# Side-chain changes in an antibody Fv against a dynein light chain

On the dynein light chain of Bryopsida, this antibody Fv covers a helix bearing both acidic and basic side chains, the polar loop after it, and an acidic stretch nearer the N-terminus. Every structure and effect described here comes from computational prediction, and none is confirmed by experiment.

Target: MLDPSPSLLSRRAKLKEPSKAAEEQTLIGETDMPHLMQSHALRVASEALDSHNVTDCKEIACYIKKQFDKTYGAGWQCVTGVGFGSYITHSSGSFIHFCIGRLAVMLFKAAT

Starting binder: VH: EVQLVQSGAEVKKPGASVKVSCKASGYTTNKEFEHWVRQAPGQGLEWMGRIDLKNPYTNYAQKFQGRVTMTRDTSISTAYMELSRLRSDDTAVYYCARGKPSYWGQGTLVTVSS VL: QSVLTQPPSVSEAPRQRVTISCSGSSSNMFFLNVHWYQQLPGKAPKLLIYYLDRRAAGVSDRFSGSKSGTSASLAISGLQSEDEADYYCAALFYILKMRVFGGGTKLTVL

Backbone model:
């Protein structure tokens, strides 16, 4: 039975400053997008973070939605934030949920 | 097309402060960051920080935290970078730039000598 | 010392092709947002390539960008003497809230 010591974890953190670059991780959650479209969603989200503060969730979502509308046609929806629940209906191949750091991004095309 | 015009060269003594201005002309937008980047003689580019021109949030490189202040005056389309407690190794050309950064000012030489 | 590593110099003959690398040590975010800058002697930097592979307005199609794994590359084909410059990669490290420049690469056209 493994039970990590709290003082051991604290000592490792204080003794060695963790690399801040290692916190730049992306976690893809649920998706039914083709791989190229998934990569495109990550690229567009990265562009949004290049030009907006992370607290500008509405502007980030707007940027991502508009880029996907431009590339794939109208009807895309995007939600961003630190944590949220959702229950949505989407077109086949048109959904992705991923995180960049603490920012969660949900991008989908609504069912018609 | 946007042009960024910076204030002229400055000579300062150690311990002093310098304030460099950067005036934008042409088509402008409040939806982008203005960055400050410096280059010591014979060295590479060093990012100092950025300011959000719409809501003046600032992000400073850790090296400059506590010594740098970035501000803007939207009424005259001008941004400023002030660096305090100058040292000889602060001698550099200081650039302003906007966007990614995408377009750059001409640079301002700041020389720190006793 | 930059977290983005570039070779200090490269050289190649006129009309040939050269590639300049930019390598990261971690995180998949920085190689999605890599930009490339040209700095001619005595001039301000000029944006060549943004978001990895998009050319800035007015930049010749002799310049192109790409990536492989954690490494980005700038390629210059049809080398001309006016291409002699310093070239910098740059990336956004979002969690650190920093824009980071590579150390720069001096290109010599022999």
């Amino acid at each position: 039975m493994l039970d990590p010591s709290p003082s051991l974890l604290s000592r490792r953190a204080k003794l060695k400053e963790p690399s801040k670059a290692a916190e730049e991780q992306t976690l893809i959650g649920e998706t039914d997008m083709p791989h190229l479209m998934q990569s495109h969603a990550l690229r567009v989200a990265s562009e949004a973070l290049d030009s907006h503060n992370v607290t500008d969730c509405k502007e980030i979502a707007c940027y991502i939605k508009k880029q996907f509308d431009k590339t794939y046609g109208a009807g895309w929806q995007c939600v961003t934030g630190v944590g949220f629940g959702s229950y949505i209906t989407h077109s086949s191949g048109s959904f992705i949920h991923f995180c960049i750091g603490r920012l969660a991004v949900m991008l989908f095309k609504a069912a018609t | 097309e946007v042009q960024l015009v910076q204030s002229g060269a400055e000579v300062k003594k150690p311990g002093a402060s310098v304030k460099v201005s950067c005036k934008a002309s042409g088509y402008t937008t409040n939806k982008e960051f203005e960055h400050w980047v410096r280059q010591a003689p014979g060295q590479g580019l060093e990012w100092m920080g950025r300011i959000d021109l719409k809501n003046p949030y600032t992000n400073y490189a850790q090296k400059f935290q506590g010594r740098v202040t970035m501000t803007r005056d939207t009424s005259i389309s001008t941004a400023y970078m002030e660096l305090s407690r100058l040292r000889s190794d602060d001698t550099a050309v200081y650039y302003c730039a906007r966007g990614k950064p995408s377009y750059w000012g001409q640079g301002t030489l700041v020389t720190v000598s006793s | 010392q930059s977290v983005l590593t570039q070779p200090p110099s490269v050289s190649e003959a006129p009309r040939q092709r050269v590639t300049i690398s930019c390598s990261g040590s971690s995180s998949n975010m920085f190689f999605l947002n890599v930009h490339w800058y040209q700095q001619l002697p005595g001039k301000a930097p000029k944006l060549l390539i943004y978001y990895l592979d998009r050319r800035a307005a007015g930049v010749s199609d002799r310049f192109s960008g790409s990536k492989s794994g954690t490494s980005a590359s700038l390629a210059i084909s049809g080398l001309q003497s006016e291409d002699e410059a310093d070239y910098y990669c740059a990336a956004l490290f979002y969690i650190l809230k920093m824009r980071v420049f590579g150390g720069g690469t001096k290109l010599t056209v022999l």

Binder residues carry H: for the heavy chain or L: for the light chain, and target residues have no prefix. Numbering is sequential along each chain and follows no antibody scheme. Each variant is built on the current lead, initially the starting binder.

## 1. L:S26T + L:Y51R + L:R54K

L:Ser26 has no steady contact. In CDR-L2, L:Tyr51 lies against Glu47 and Asp50 and hydrogen-bonds to Asp50 and Arg43, while L:Arg54 pairs with Glu47. The changes leave the predicted hold on the target looser than the current lead's. No reliable pose emerges, so the cause is unclear.

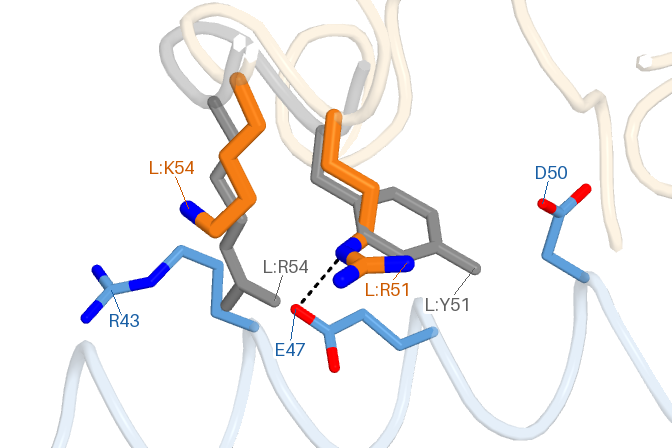
L:Y51R + L:R54K, with old side chains in gray, new ones in orange, and target Arg43, Glu47 and Asp50 in blue. Throughout, dashed lines are the polar contacts of just the one model drawn; some don't hold up in repeat predictions, and the text doesn't count them.

## 2. L:L32M + L:R54K

L:Leu32 in CDR-L1 grazes Arg43 and Ser46, and L:Arg54 forms its salt bridge close to the positive Arg43. The pair is likely a wash and is not kept. L:Met32 makes no steady contact, while L:Lys54 still pairs with Glu47, suggesting that either cation can serve here.

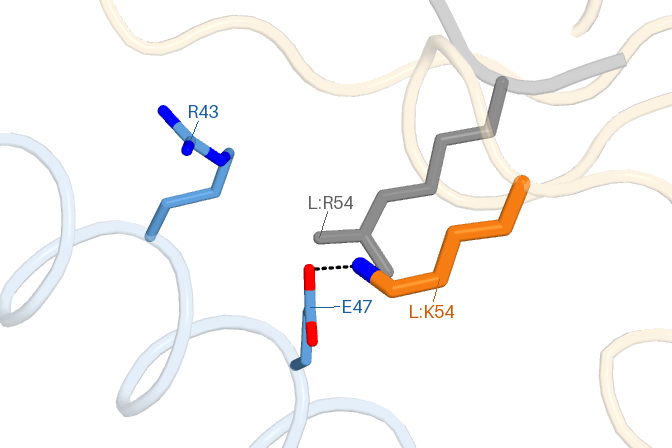
L:R54K beside target Arg43 and Glu47.

## 3. H:F33S + L:N33Y + L:Y51L

H:Phe33 in CDR-H1 rests on Ser51, His52 and Asn53. L:Asn33 brushes Ser46 and Glu47, and L:Tyr51 covers Glu47 and Asp50. If you make these changes, predicted binding goes down sharply. The binder cannot be placed with confidence, and no single change can be blamed.

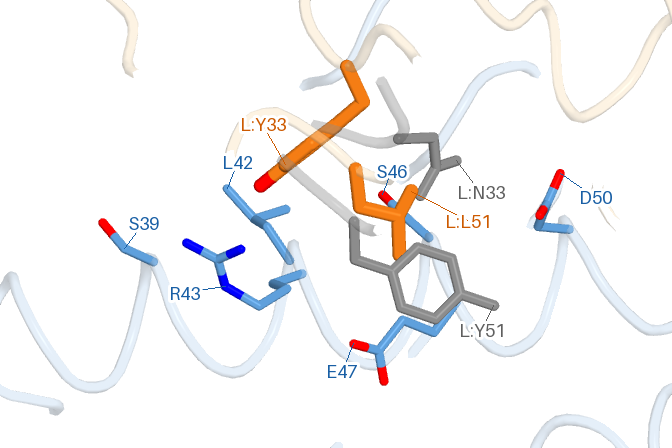
L:Y51L + L:N33Y with target Arg43, Ser46, Glu47 and Asp50.

## 4. L:M29I + L:I95T

L:Met29 in CDR-L1 has no steady partner, and L:Ile95 in CDR-L3 leans on Glu23 and Glu24. The model suggests that the pair leaves affinity higher than before, making this the current lead. L:Thr95 hydrogen-bonds to Glu24 and the Glu23 backbone, while L:Ile29 makes no steady contact. A hydroxyl plausibly suits this acidic stretch, though neither change is tested alone.

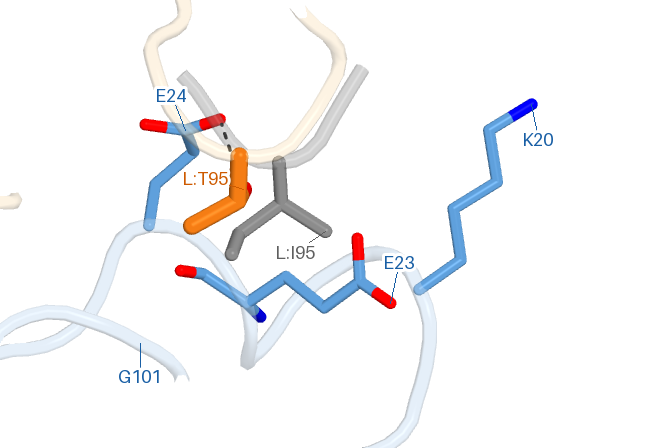
L:I95T near target Glu23 and Glu24.

## 5. H:Y57W + L:Y51R + L:D53G + L:T95Q

H:Tyr57 in CDR-H2 touches Asn53, L:Tyr51 bonds to Asp50, L:Asp53 pairs with Arg43, and L:Thr95 bonds to Glu23 and Glu24. Under these changes, computed binding is far worse. There is no trustworthy pose, but disturbing several polar contacts at once may be responsible.

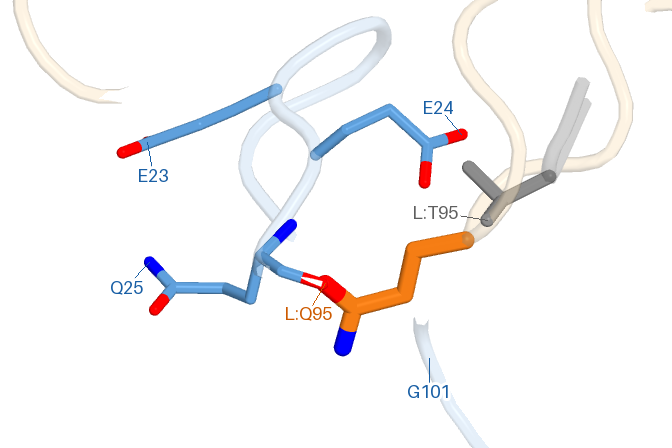
L:T95Q with target Glu23, Glu24 and Gln25.

## 6. L:Y51R + L:Y94D

L:Tyr51 sits over Glu47 and Asp50, and L:Tyr94 in CDR-L3 lies against Leu49 and Ile100. The double change is predicted to hurt binding. The pose shifts, L:Arg51 retains only packing against Glu47, and L:Asp94 has no steady partner. A short carboxylate probably suits those hydrophobic residues poorly, and the lost bond to Asp50 may add to the cost.

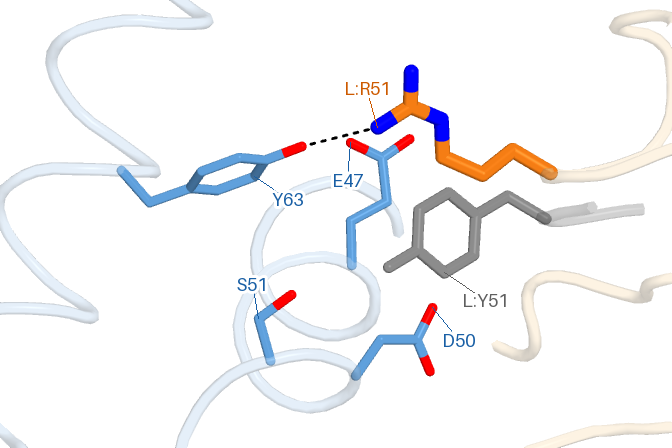
L:Y51R beside target Glu47 and Asp50.

## 7. H:F33L + L:F93D

H:Phe33 spans Ser51 to Asn53, whereas L:Phe93 only skims Glu24. The changes leave the modelled hold looser. H:Leu33 reaches just Ser51, L:Asp93 has no steady contact, and the shifted pose loses the bond from L:Tyr51 to Asp50. Leucine may be too small to cover the loop, and aspartate may be unwelcome near Glu24.

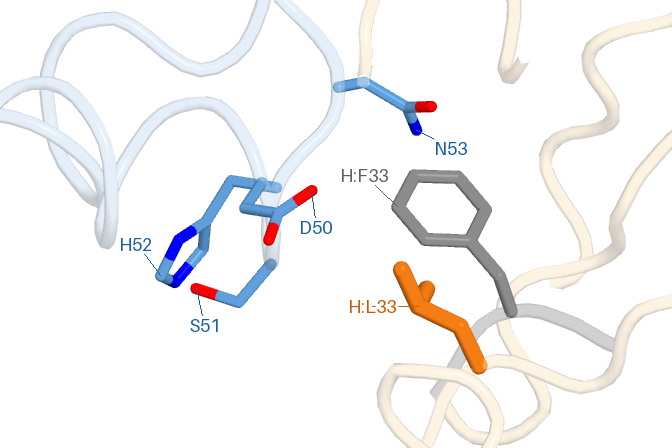
H:F33L with target Ser51, His52 and Asn53.

## 8. L:I29L + L:N33K

In CDR-L1, L:Ile29 has no steady contact and L:Asn33 hydrogen-bonds to Ser46. The pair is likely a large setback. No dependable pose is available, but a long, charged lysine may not fit where a compact amide meets the helix.

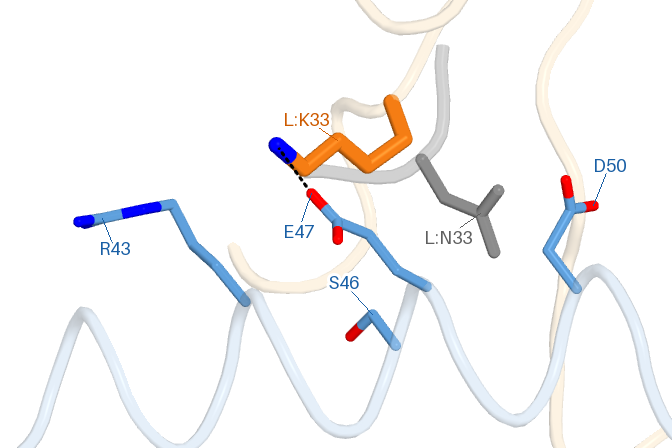
L:N33K near target Arg43, Ser46, Glu47 and Asp50.

## 9. L:R54K + L:R99Y

L:Arg54 forms a salt bridge with Glu47, and L:Arg99 in CDR-L3 forms one with Asp50. If you replace both, expected binding goes down. The binder shifts, L:Lys54 loses steady contact, and L:Tyr99 hardly reaches Asp50. Since L:R54K appears tolerated in variant 2, the missing charge opposite Asp50 is the likelier cause.

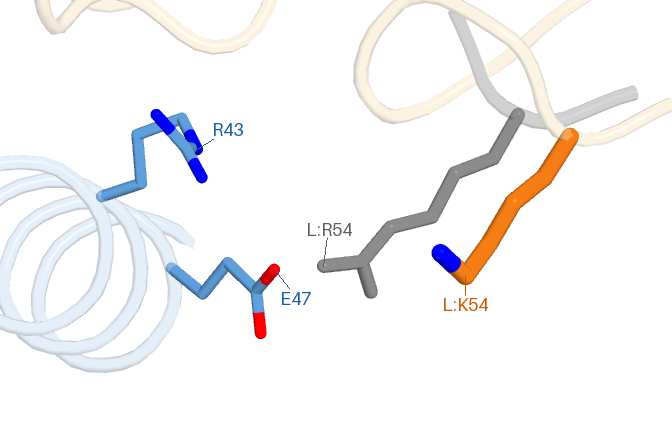
L:R54K with target Arg43 and Glu47.

## 10. H:F33W + L:L32H + L:R54K + L:F93E

H:Phe33 covers Ser51 to Asn53, L:Leu32 rests on Leu42 and Arg43, L:Arg54 pairs with Glu47, and L:Phe93 grazes Glu24. The model suggests that this set leaves affinity far lower than before. Without a reliable pose, crowding by tryptophan and repulsion between glutamates remain guesses.

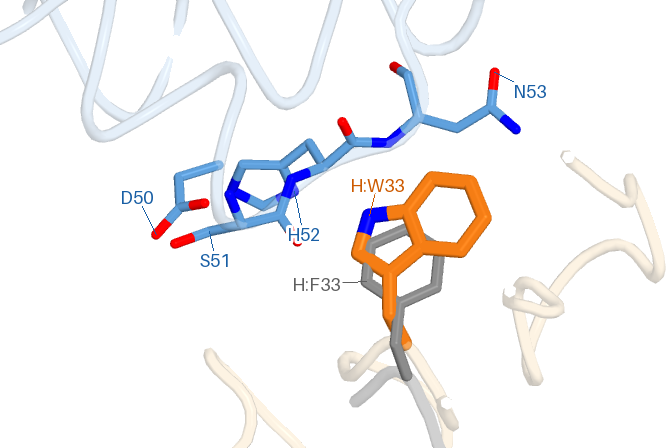
H:F33W beside target Ser51, His52 and Asn53.

## 11. H:D52K + L:Y51L + L:L96Q

H:Asp52 in CDR-H2 sits near Asp56, another negative charge. L:Tyr51 bonds to Asp50 and Arg43, and L:Leu96 brushes Glu24. Under these changes, predicted binding is better, and the variant becomes the current lead.

In a shifted pose, H:Lys52 hydrogen-bonds to the Ser51 backbone, H:Arg50 to Asn53, and H:Tyr57 to Asp56. L:Leu51 keeps the backbone bond to Arg43 and lies against Ser46 and Glu47, while L:Gln96 has no steady contact. Relief of charge repulsion is a plausible reason, although the individual contributions cannot be separated.

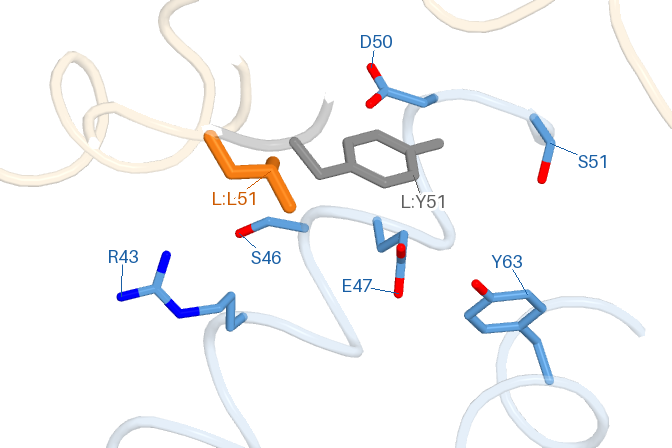
L:Y51L with target Arg43, Ser46, Glu47 and Asp50.

## 12. H:K31S + H:K52H + L:I29Q + L:L51W

H:Lys31 skims Ser51, whose backbone bonds to H:Lys52. L:Ile29 now nestles against Glu24, Gln25 and Ile100, and L:Leu51 against Ser46 and Glu47. The combination is predicted to hurt binding. Both heavy-chain contacts survive and L:Trp51 bonds to Asp50, but L:Gln29 only grazes Glu24. Lost packing there may outweigh the new bond.

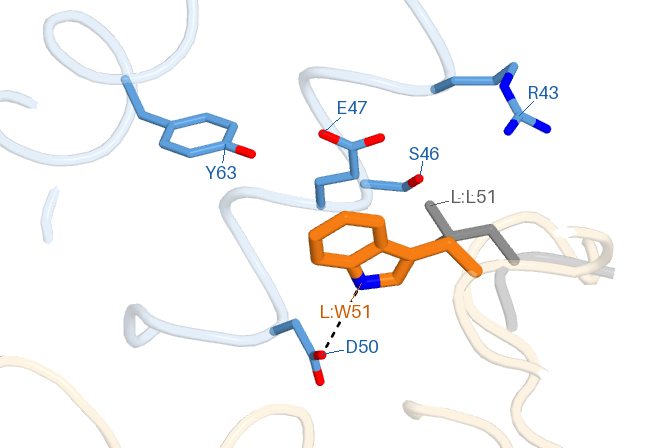
L:L51W near target Ser46, Glu47 and Asp50.

## 13. L:I29M + L:L32M

L:Ile29 contacts Glu24, Gln25 and Ile100, while L:Leu32 lightly touches Thr26, Leu42 and Ser46. The two methionines leave the predicted hold looser. L:Met32 settles against Arg43, but L:Met29 keeps only a glancing contact with Glu24. As in variant 12, the branched isoleucine seems to fill its site better.

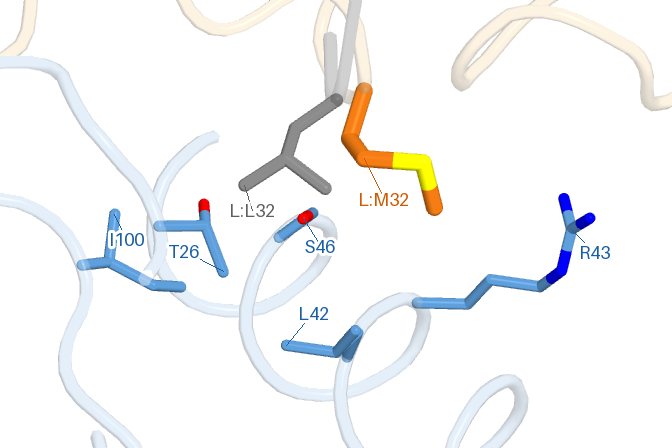
L:L32M with target Thr26, Leu42, Arg43 and Ser46.

## 14. H:L53P + L:L51Y + L:T95I + L:K97I

H:Leu53 has no steady contact, L:Leu51 lies on the helix, L:Thr95 now only brushes Glu23, and L:Lys97 leans on Asn53. This set is likely an improvement and becomes the current lead.

The pose shifts again. L:Tyr51 regains its bond to Asp50, L:Ile95 meets Gln25 and makes a backbone hydrogen bond to Arg102, and L:Ile97 covers Leu49 and Val54. H:Pro53 has no steady partner. Added hydrophobic packing may help, though no change is isolated. Two changes reverse earlier ones, which suggests that a side chain's value depends on the surrounding pose.

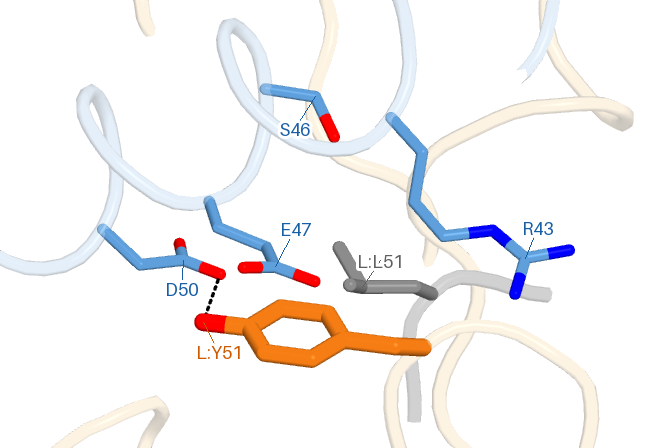
L:L51Y beside target Glu47 and Asp50.

## 15. L:L92Y + L:F93Q + L:R99H

In CDR-L3, L:Leu92 rests on Leu49 and Asp50, L:Phe93 touches Gln25, and L:Arg99 pairs with Asp50. If you make all three changes, computed binding goes down steeply. The binder moves, and although L:Tyr92 keeps both contacts, L:Gln93 and L:His99 lose theirs. Histidine is shorter than arginine and mostly neutral, so the lost salt bridge is again a suspect.

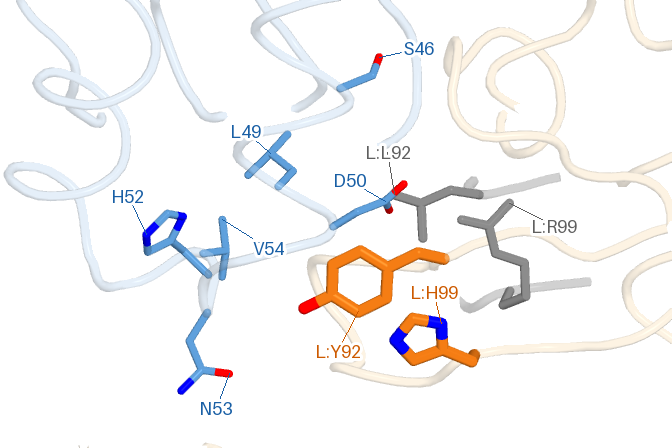
L:L92Y + L:R99H with target Leu49 and Asp50.

## 16. L:R54N + L:Y94R

L:Arg54 sits near Arg43, now without its salt bridge. L:Tyr94 contacts Gln25, Thr26, Ser46, Leu49 and Ile100, with a backbone bond to Gln25. The model suggests that the pair leaves affinity much lower than before. L:Asn54 has no steady contact, and L:Arg94 meets only Leu27 and Ile100. As in variant 6, a charged residue seems a poor substitute for the ring in this partly hydrophobic site.

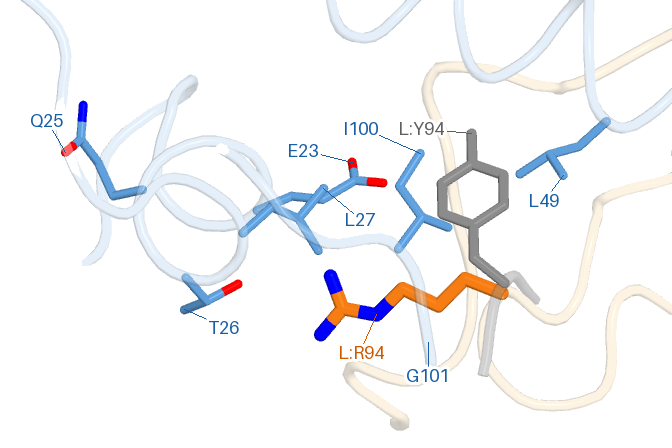
L:Y94R near target Gln25, Leu27, Leu49 and Ile100.

## What the predictions favor

Variant 14 is the best design overall and is predicted to bind far better than the start. It carries H:D52K + H:L53P + L:M29I + L:L96Q + L:K97I.

Final binder: VH: EVQLVQSGAEVKKPGASVKVSCKASGYTTNKEFEHWVRQAPGQGLEWMGRIKPKNPYTNYAQKFQGRVTMTRDTSISTAYMELSRLRSDDTAVYYCARGKPSYWGQGTLVTVSS VL: QSVLTQPPSVSEAPRQRVTISCSGSSSNIFFLNVHWYQQLPGKAPKLLIYYLDRRAAGVSDRFSGSKSGTSASLAISGLQSEDEADYYCAALFYIQIMRVFGGGTKLTVL

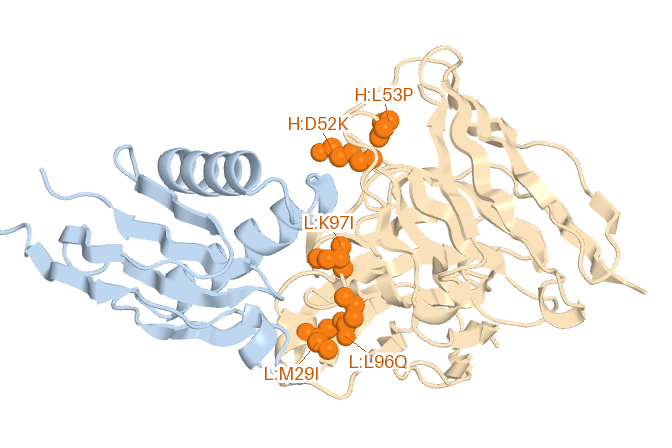
The final complex, with the target in pale blue, the binder in pale orange, and side chains that differ from the start as orange spheres.

Because every variant combines changes, preferences at single positions are inferences. The predictions favor aromatic and aliphatic cover for the target's Leu49, Val54 and Ile100, supplied by L:Tyr94, L:Leu92 and L:Ile97, with L:Phe93 and L:Ile95 against nearby Gln25. L:Ile29 also appears preferred, although its contacts vary with the pose.

On the helix, they favor a cation and a hydrogen-bond donor at Asp50, here L:Arg99 and L:Tyr51, though leucine can stand in for that tyrosine in one setting. The compact amide of L:Asn33 suits Ser46. Where the helix runs into the loop, they favor the rings of H:Phe33 and H:Tyr57, with H:Arg50 and H:Lys52 bonding to the target's backbone.

The predictions argue against putting a charge in place of L:Tyr94 or L:Tyr51, removing the cation opposite Asp50, enlarging L:Asn33, resizing H:Phe33, or setting acidic side chains near the target's Asp56 or Glu24.